# Side-chain chemistry at a nanobody interface with a DtxR-family regulator

A leucine set between a cysteine and an aspartate, in a loop late in the target's chain, is the resting place for much of the starting nanobody's CDR2. The target is a manganese-dependent DtxR-family transcriptional regulator from Halopenitus malekzadehii. All structures here are generated by a model, and all binding effects are predicted from them rather than measured.

Target sequence: MSTLPEMERRGVHYLLAVAVLSDADDEERVPTGEIRSVLDVAPATVTEMVSKLDDRGLVDHEKYHGVTLTRHGDAIASDLAARVCVVSTYFESEFAAELDHRAAIDIAFTLPADGISTIREVTDSPCLDLCPEADGTAENRADR

Starting nanobody: EVQLVESGGGLVQAGGSLRLSCVASGIRTRLYMVAWYRQPPGNERDWVATISRSITKFADSVKGRFTVSRDNAKNTLYLQMNSLEPEDTATYYCWDWFLGIWGQGTLVTVSS

This is the structural model for those sequences.
């Protein structure tokens, strides 16, 4: 299992929340209130975590105006989203189980890339391959 | 409480068309990573289509006949099903990968 700091693992959940609430065709910033609602966490926690993602160049946080993904953040979020889909569909396929979404994110984050690739192959996964190496968008997803 | 609700199912003749809807309620979400599945009577659930942001993927059995569209203002995802065949008869479900939830399903019956 992953030995990463809990702070980094929690950051993944926030990054994915921003991605889920974002629209590729809409440049509107995601209000921190929406992030809080999706994750069901305290307001101060959202501000702290979004600030950390901003410091790492994954989001662009404008105080009082909300959050957008950076190009780097979007690439990471897209890769993570594909991994979560692979994990979730694997559990449905092999165990007829609806995996808790927080657990699916944690598993997807923890597994090495070759673990995800193996699951994708053995399950003939229906998931979109958002990773540049697999879906013909070999460049980063900044130009989407 | 967060729910996905499918609608638009019904009885249709072979060659006909139907448009299914998937609406998220109880929370504002933009339905960015949603899949359509279908379960034929007495069989297991089969994947039909996935939509992620602006990218879509379809199962070979429906490719060219089904399309997906989205209305962000209504928080609704649509599955347009054309040239329906009796083999398309199933209960259709939407599934959101982030919320980890399934809708209750809407029945589509295609008569020969």
């Amino acid at each position: 299992m992953s030995t990463l700091p809990e702070m980094e693992r929690r950051g993944v959940h926030y990054l994915l929340a921003v991605a889920v609430l974002s629209d590729a065709d809409d440049e509107e910033r995601v209000p921190t209130g929406e992030i809080r609602s999706v994750l069901d966490v305290a307001p101060a926690t959202v501000t702290e975590m979004v600030s950390k993602l901003d410091d790492r160049g994954l989001v662009d946080h404008e105080k009082y105006h909300g959050v957008t993904l950076t190009r780097h953040g979007d690439a990471i979020a897209s890769d993570l989203a594909a991994r979560v889909c692979v994990v979730s569909t694997y559990f449905e396929s092999e165990f007829a189980a609806e995996l808790d979404h927080r657990a699916a994110i944690d598993i997807a984050f923890t597994l090495p890339a070759d673990g995800i690739s193996t699951i994708r192959e053995v399950t003939d996964s229906p998931c979109l391959d958002l990773c540049p190496e697999a879906d013909g968008t070999a460049e980063n997803r900044a130009d989407r | 409480e967060v729910q996905l609700v499918e609608s638009g199912g019904g009885l249709v003749q072979a060659g006909g068309s139907l448009r299914l809807s998937c609406v998220a309620s109880g929370i504002r979400t933009r339905l960015y990573m949603v899949a359509w599945y279908r379960q034929p009577p007495g069989n297991e659930r089969d994947w039909v289509a996935t939509i992620s942001r602006s990218i879509t993927k379809f199962a070979d059995s429906v490719k060219g006949r089904f399309t997906v569209s989205r209305d962000n203002a209504k928080n609704t995802l649509y599955l347009q099903m054309n040239s329906l065949e009796p083999e398309d008869t199933a209960t259709y479900y939407c599934w959101d990968w982030f919320l980890g939830i399934w809708g209750q399903g809407t029945l589509v019956t295609v008569s020969s």

Both chains are numbered sequentially, without an antibody numbering scheme. Initially, the binder's CDR1 lies along target V20, L21 and S22, its CDR2 covers target L128, and F98 in its CDR3 meets a hydrophobic helical patch. Each mutant is compared with the working design, the best so far.

## 1. Mutations at 28, 30, 51 and 55

Swapping in R28->D, R30->T, I51->D and I55->R is predicted to weaken binding. No reliable pose emerges. Binder R28 forms a salt bridge with target E34, which aspartate would likely repel, and both isoleucines are replaced by charges beside the nonpolar target L128.

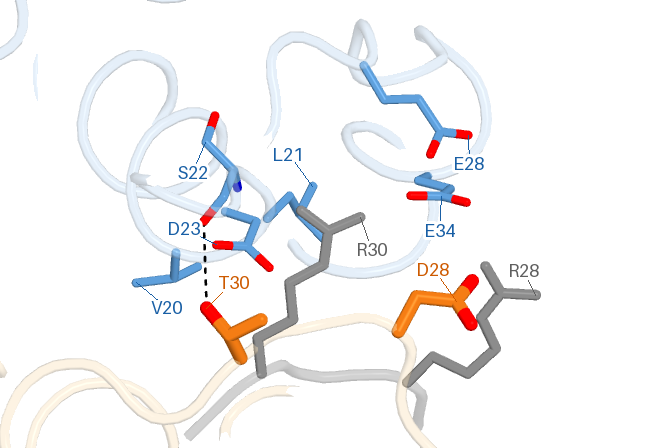
R30->T and R28->D near target L21, S22 and E34, with old side chains gray, new ones orange and target residues blue. Dashes in these pictures mark polar contacts in a single prediction; the text goes by what most predictions agree on, which may be fewer bonds.

## 2. Mutations at 27, 30, 32 and 52

If the binder undergoes I27->R, R30->L, Y32->N and S52->R, its complex is expected to form less readily. The model cannot place this mutant with confidence. Binder R30 and Y32 originally lie against target S22 and its neighbours, and the new arginines may suit target V38 and L128 poorly.

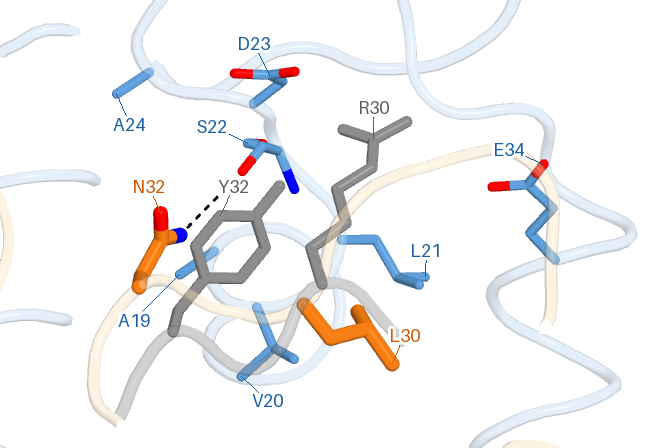
Y32->N and R30->L near target V20, L21 and S22.

## 3. Mutations at 52 and 98

With S52->T and F98->R applied, predicted binding is reduced. The pose is again uncertain. Binder F98 nestles against target L16, A17, V20, V38 and I105, where burying a charge is probably costly, although the threonine may also contribute.

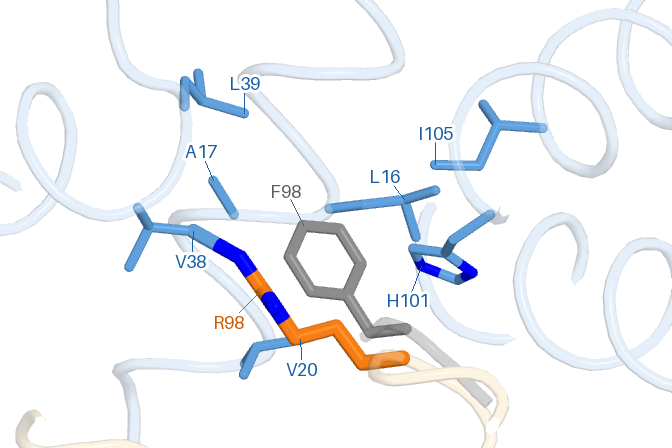
F98->R near target L16, V20, V38 and I105.

## 4. Mutations at 30 and 53

The pair R30->I and R53->H weakens predicted affinity. No dependable pose is found. In CDR2, binder R53 forms a salt bridge with target D74 that the shorter, mostly neutral histidine is unlikely to keep.

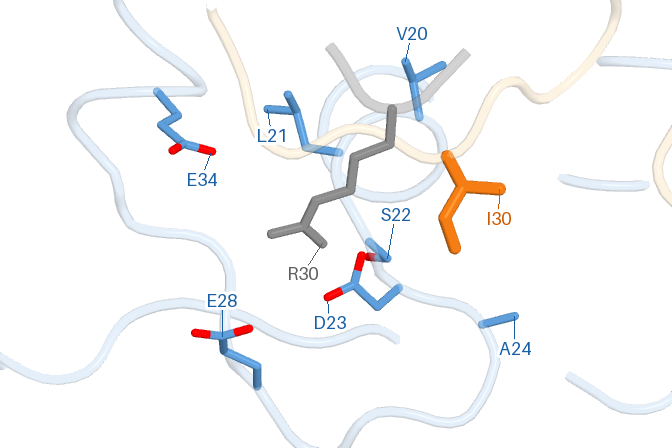
R30->I near target L21, S22 and D23.

## 5. Mutations at 52 and 55

Upon S52->F and I55->Y, the modelled complex forms far more readily. Both old CDR2 side chains rest on target L128. In the shifted pose, F52 reaches target S78, A81 and L130, while Y55 only grazes target D129. Binder M33 moves from target L130 to A19 and V20.

The phenyl ring plausibly fills space that serine leaves empty, though the mutations are not tested separately. This mutant becomes the working design.

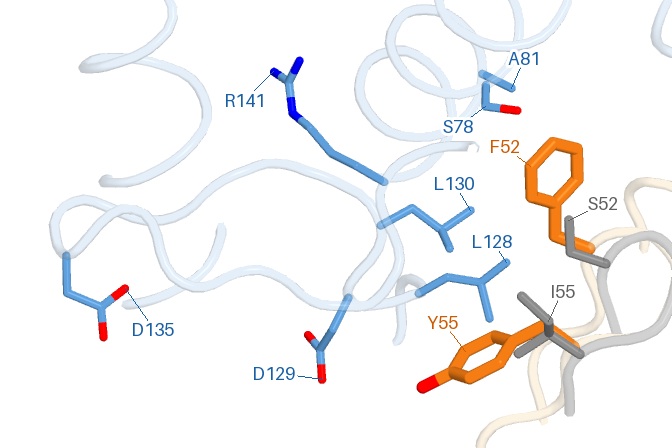
I55->Y and S52->F near target S78, A81, L128 and L130.

## 6. Mutations at 27, 53, 55 and 99

Swapping in I27->V, R53->G, Y55->E and L99->G is expected to leave a much weaker binder. No credible pose remains. Glycine gives up the salt bridge from R53 to target D74 and its hydrogen bonds to the target backbone at A19 and S22. Glutamate at 55 may also be repelled by target D129.

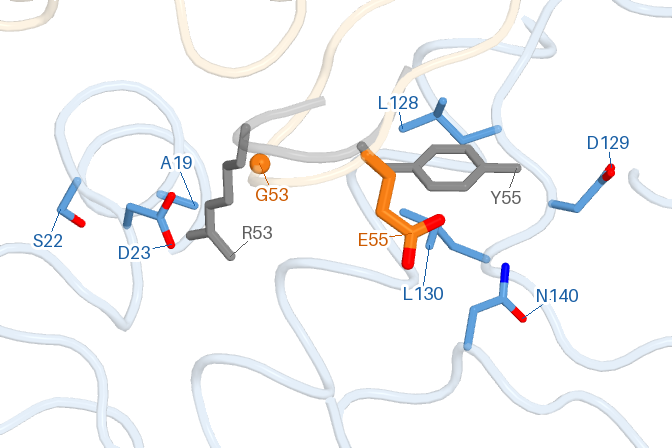
Y55->E and R53->G, laid onto the earlier pose, near target A19, S22 and D129.

## 7. Mutations at 29, 53, 55 and 99

If the binder undergoes T29->S, R53->L, Y55->W and L99->E, its complex is predicted to form far less readily. Its placement is unresolved. Binder T29, Y55 and L99 touch the target only lightly, so suspicion falls on R53, whose polar contacts leucine cannot reproduce.

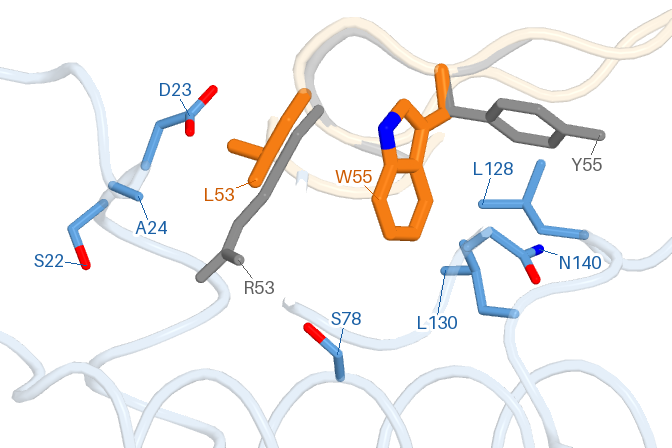
Y55->W and R53->L, laid onto the earlier pose, near target S22, D23 and L128.

## 8. Mutations at 29, 53, 98 and 99

With T29->I, R53->K, F98->Y and L99->I applied, modelled binding is reduced. The pose shifts, and binder K53 keeps the salt bridge to target D74 but trades arginine's backbone hydrogen bonds for one to target S78. Binder Y98 exchanges target L16 and I105 for V38 and H101, while both isoleucines stay peripheral. Preserving the charge at 53 is not enough in this combination.

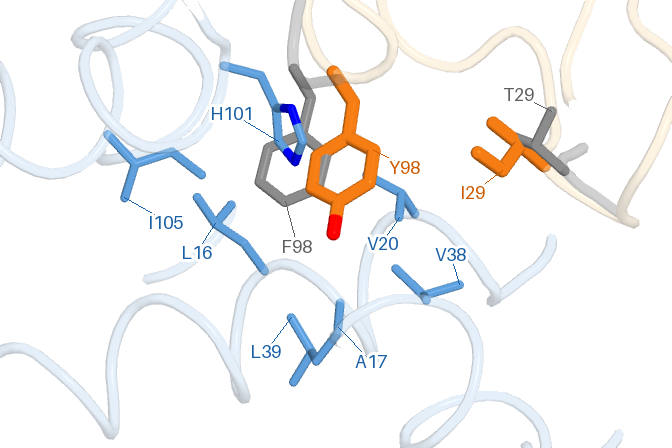
F98->Y and T29->I, with target L16, V20, V38 and H101.

## 9. Mutations at 32 and 100

Together, Y32->F and G100->K lower predicted affinity. Binder Y32 lies along target L21, S22 and D23 and hydrogen-bonds to D26, whereas F32 turns to target A19, V20 and A81. Binder K100 gains a salt bridge with target E92 where glycine has no lasting contact. These gains apparently fail to offset the losses, which include the salt bridge from binder K57 to target D129.

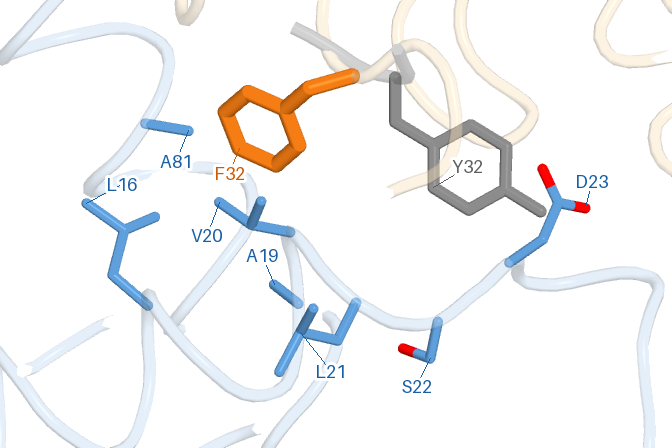
Y32->F near target A19, V20, S22 and A81.

## 10. Mutations at 28, 29, 32 and 98

Upon R28->K, T29->A, Y32->N and F98->Y, the modelled complex forms about as readily. Position 28 loses its salt bridges to target E28 and E34, but binder N32 hydrogen-bonds to the target backbone at V20 and S22. Binder Y98 retains target L16, V20 and I105, so tyrosine seems tolerable there. The mutations are not carried forward.

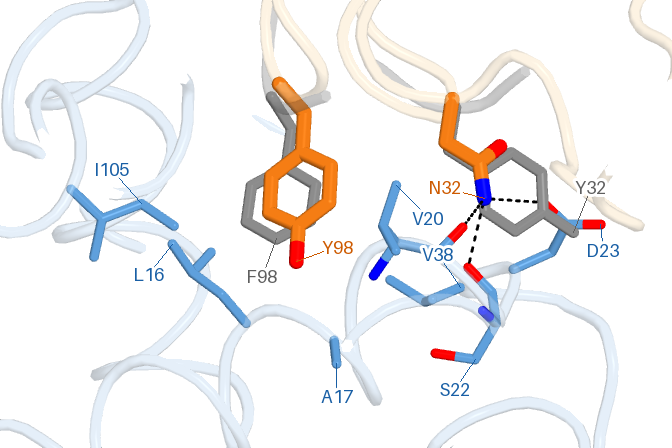
F98->Y and Y32->N near target L16, V20, S22 and I105.

## 11. Mutations at 32, 54, 98 and 100

Swapping in Y32->F, S54->D, F98->Y and G100->K gives a weaker predicted binder. Binder F32 again moves to target A19, V20 and A81, and Y98 leaves target L16 and I105. Binder D54 merely brushes target R141 and A142, and K100 hydrogen-bonds to target S88. These additions may not repay the packing lost as the pose shifts.

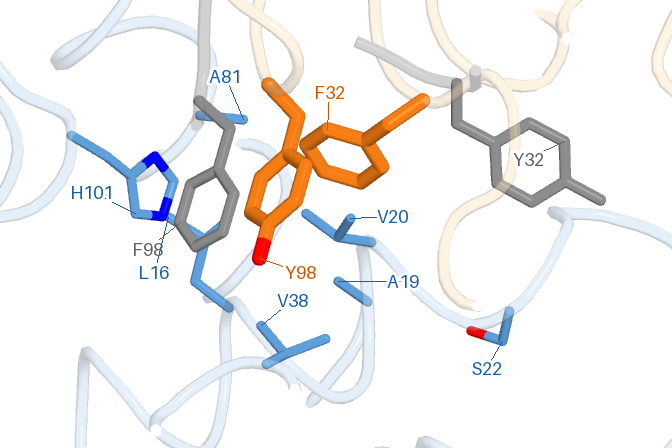
F98->Y and Y32->F near target L16, V20, A81 and H101.

## 12. Mutations at 28, 50, 52 and 96

If the binder undergoes R28->Y, T50->S, F52->Y and D96->F, its complex is expected to form much less readily. Binder Y52 abandons target S78, A81 and L130 for P132, perhaps because the site of F52 has no room for a hydroxyl. Binder S50 now meets target L130, but Y28 forfeits arginine's salt bridges and F96 adds little contact.

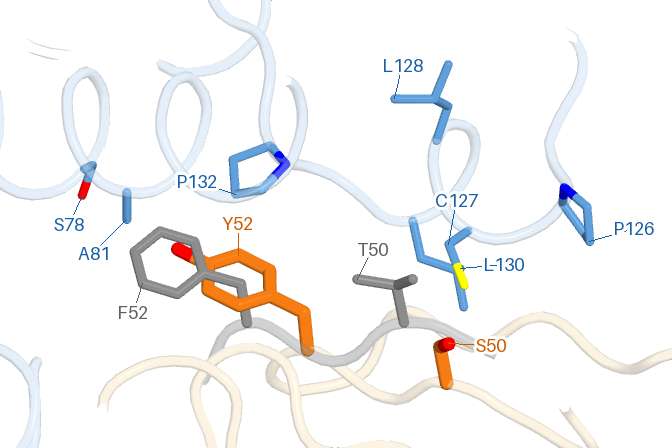
F52->Y and T50->S near target A81, L130 and P132.

## 13. Mutations at 32, 57, 97 and 100

With Y32->F, K57->R, W97->F and G100->K applied, predicted binding is enhanced. Binder F32 settles on target A19, V20 and A81, and K100 on target E98. Binder R57 replaces lysine's salt bridge to target D129 with a backbone hydrogen bond to S125 and packing on A142. Binder F97 keeps target C85 and trades A81 and S88 for P126, while Y55 gains target A138.

This mutant differs from mutant 9 only at 57 and 97, so one or both of those mutations make the difference. The smaller ring may let the binder reseat. All four mutations enter the working design.

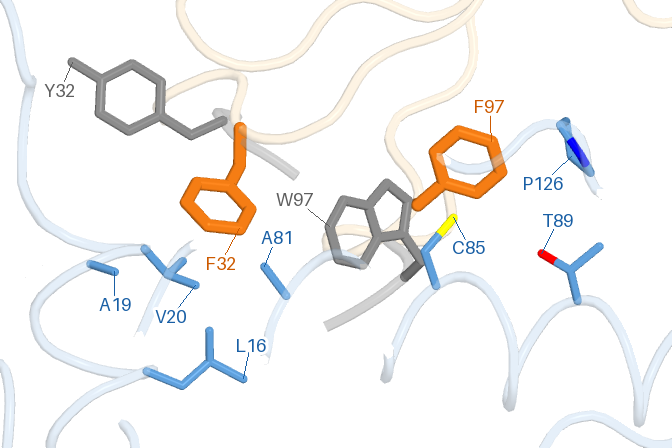
Y32->F and W97->F near target V20, A81, C85 and P126.

## 14. Mutations at 30 and 100

The pair R30->K and K100->N greatly weakens predicted affinity. No trustworthy pose is obtained. Binder R30 only skims the target around S22, whereas K100 lies against target E98 and hydrogen-bonds to the backbone of target L99. Losing the long, positive side chain at 100 is the likelier cause.

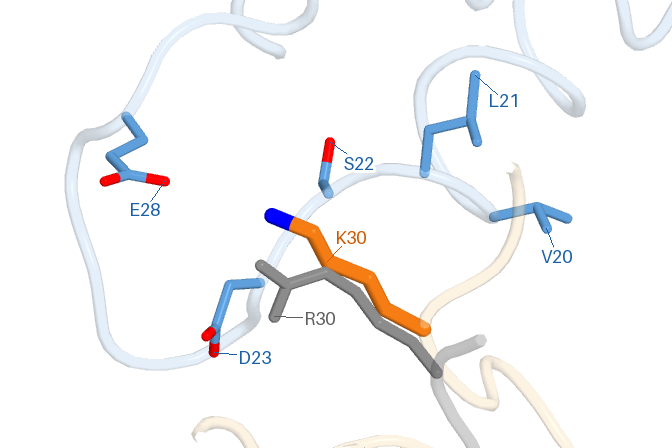
R30->K near target L21, S22, D23 and E28.

## 15. Mutations at 32 and 100

Upon F32->Y and K100->Y, the modelled complex forms far less readily. Binder Y32 gains a hydrogen bond to target S78 but leaves V20, and Y100 moves from target E98 to H101. As the pose shifts, binder F52 and Y55 lose target L128, suggesting that changes in the other loops can unseat CDR2.

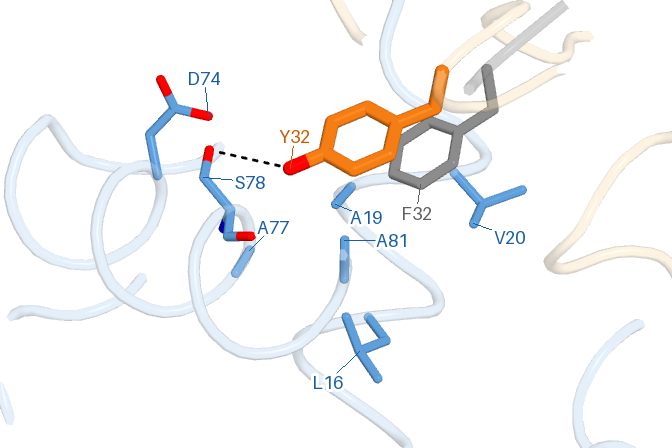
F32->Y near target A19, V20, S78 and A81.

## 16. Mutations at 50, 53, 57 and 98

Swapping in T50->K, R53->K, R57->Y and F98->Y is predicted to leave a weaker binder. In a different pose, binder K50 and K53 form salt bridges with target E92 and D74, and Y57 and Y98 pack broadly. The hydrogen bonds from binder T50 and R57 to the target backbone at P126 and S125 disappear, but the contacts alone do not clearly explain the decline.

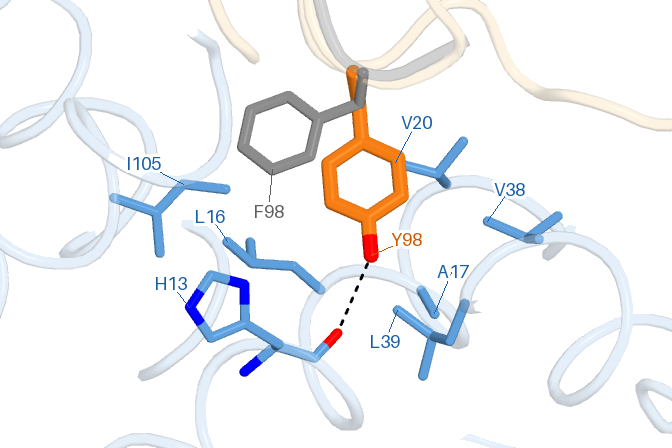
F98->Y, with the old binder laid onto the new pose, near target H13, L16, V20 and I105.

## 17. Mutations at 33 and 100

If the binder undergoes M33->V and K100->N, its complex is expected to form far less readily. The model finds no convincing pose. Valine may be too short to reach target A81 and C85 as binder M33 does. K100->N also occurs in mutant 14, which implicates it without isolating it.

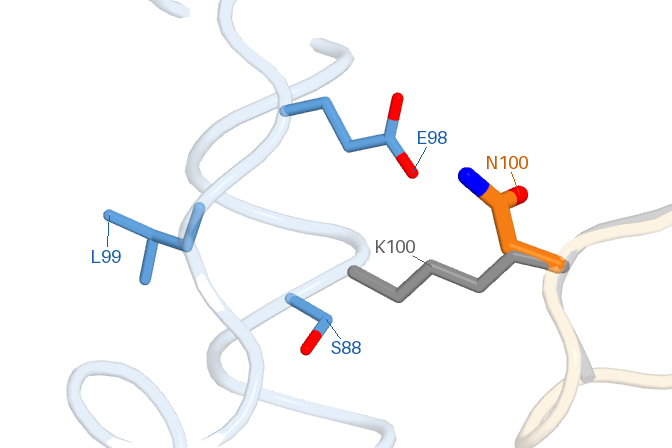
K100->N, laid onto the earlier pose, near target S88, E98 and L99.

## What the predictions favor

The best design is mutant 13, carrying Y32->F, S52->F, I55->Y, K57->R, W97->F and G100->K. Its interface is confidently modelled, and its predicted binding is far better than the starting nanobody's.

Final nanobody: EVQLVESGGGLVQAGGSLRLSCVASGIRTRLFMVAWYRQPPGNERDWVATIFRSYTRFADSVKGRFTVSRDNAKNTLYLQMNSLEPEDTATYYCWDFFLKIWGQGTLVTVSS

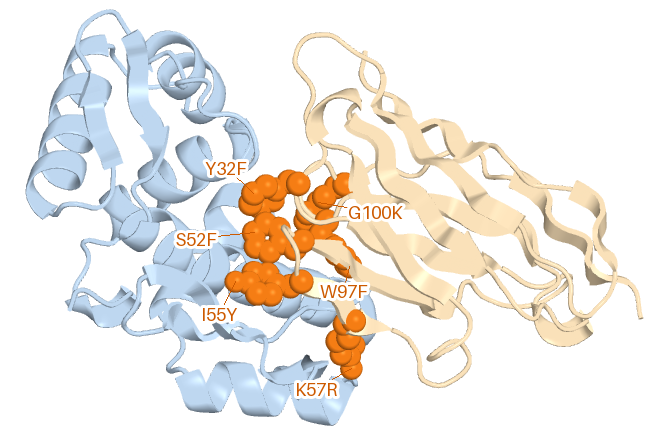
The whole final complex, with the target pale blue, the binder pale orange and side chains that differ from the start as orange spheres.

The predictions favor a largely aromatic core. Binder F32, M33, F52 and F98 surround target A81, F97 covers target C85 and P126, and F52 and Y55 share target L128 and L130. Around this core, they favor arginine at binder 53 for target D74, lysine at binder 100 beside target E98, and threonine at 50 and arginine at 57 to hydrogen-bond with the target's loop backbone.

The changes to avoid, all inferred from combined mutations, are a charge at binder 98, an acid at 55, tyrosine at 52, a shorter side chain at 33 and the loss of R53 or K100. Positions 32 and 100 depend on context, since F32 and K100 are favored only when combined with the mutations at 57 and 97.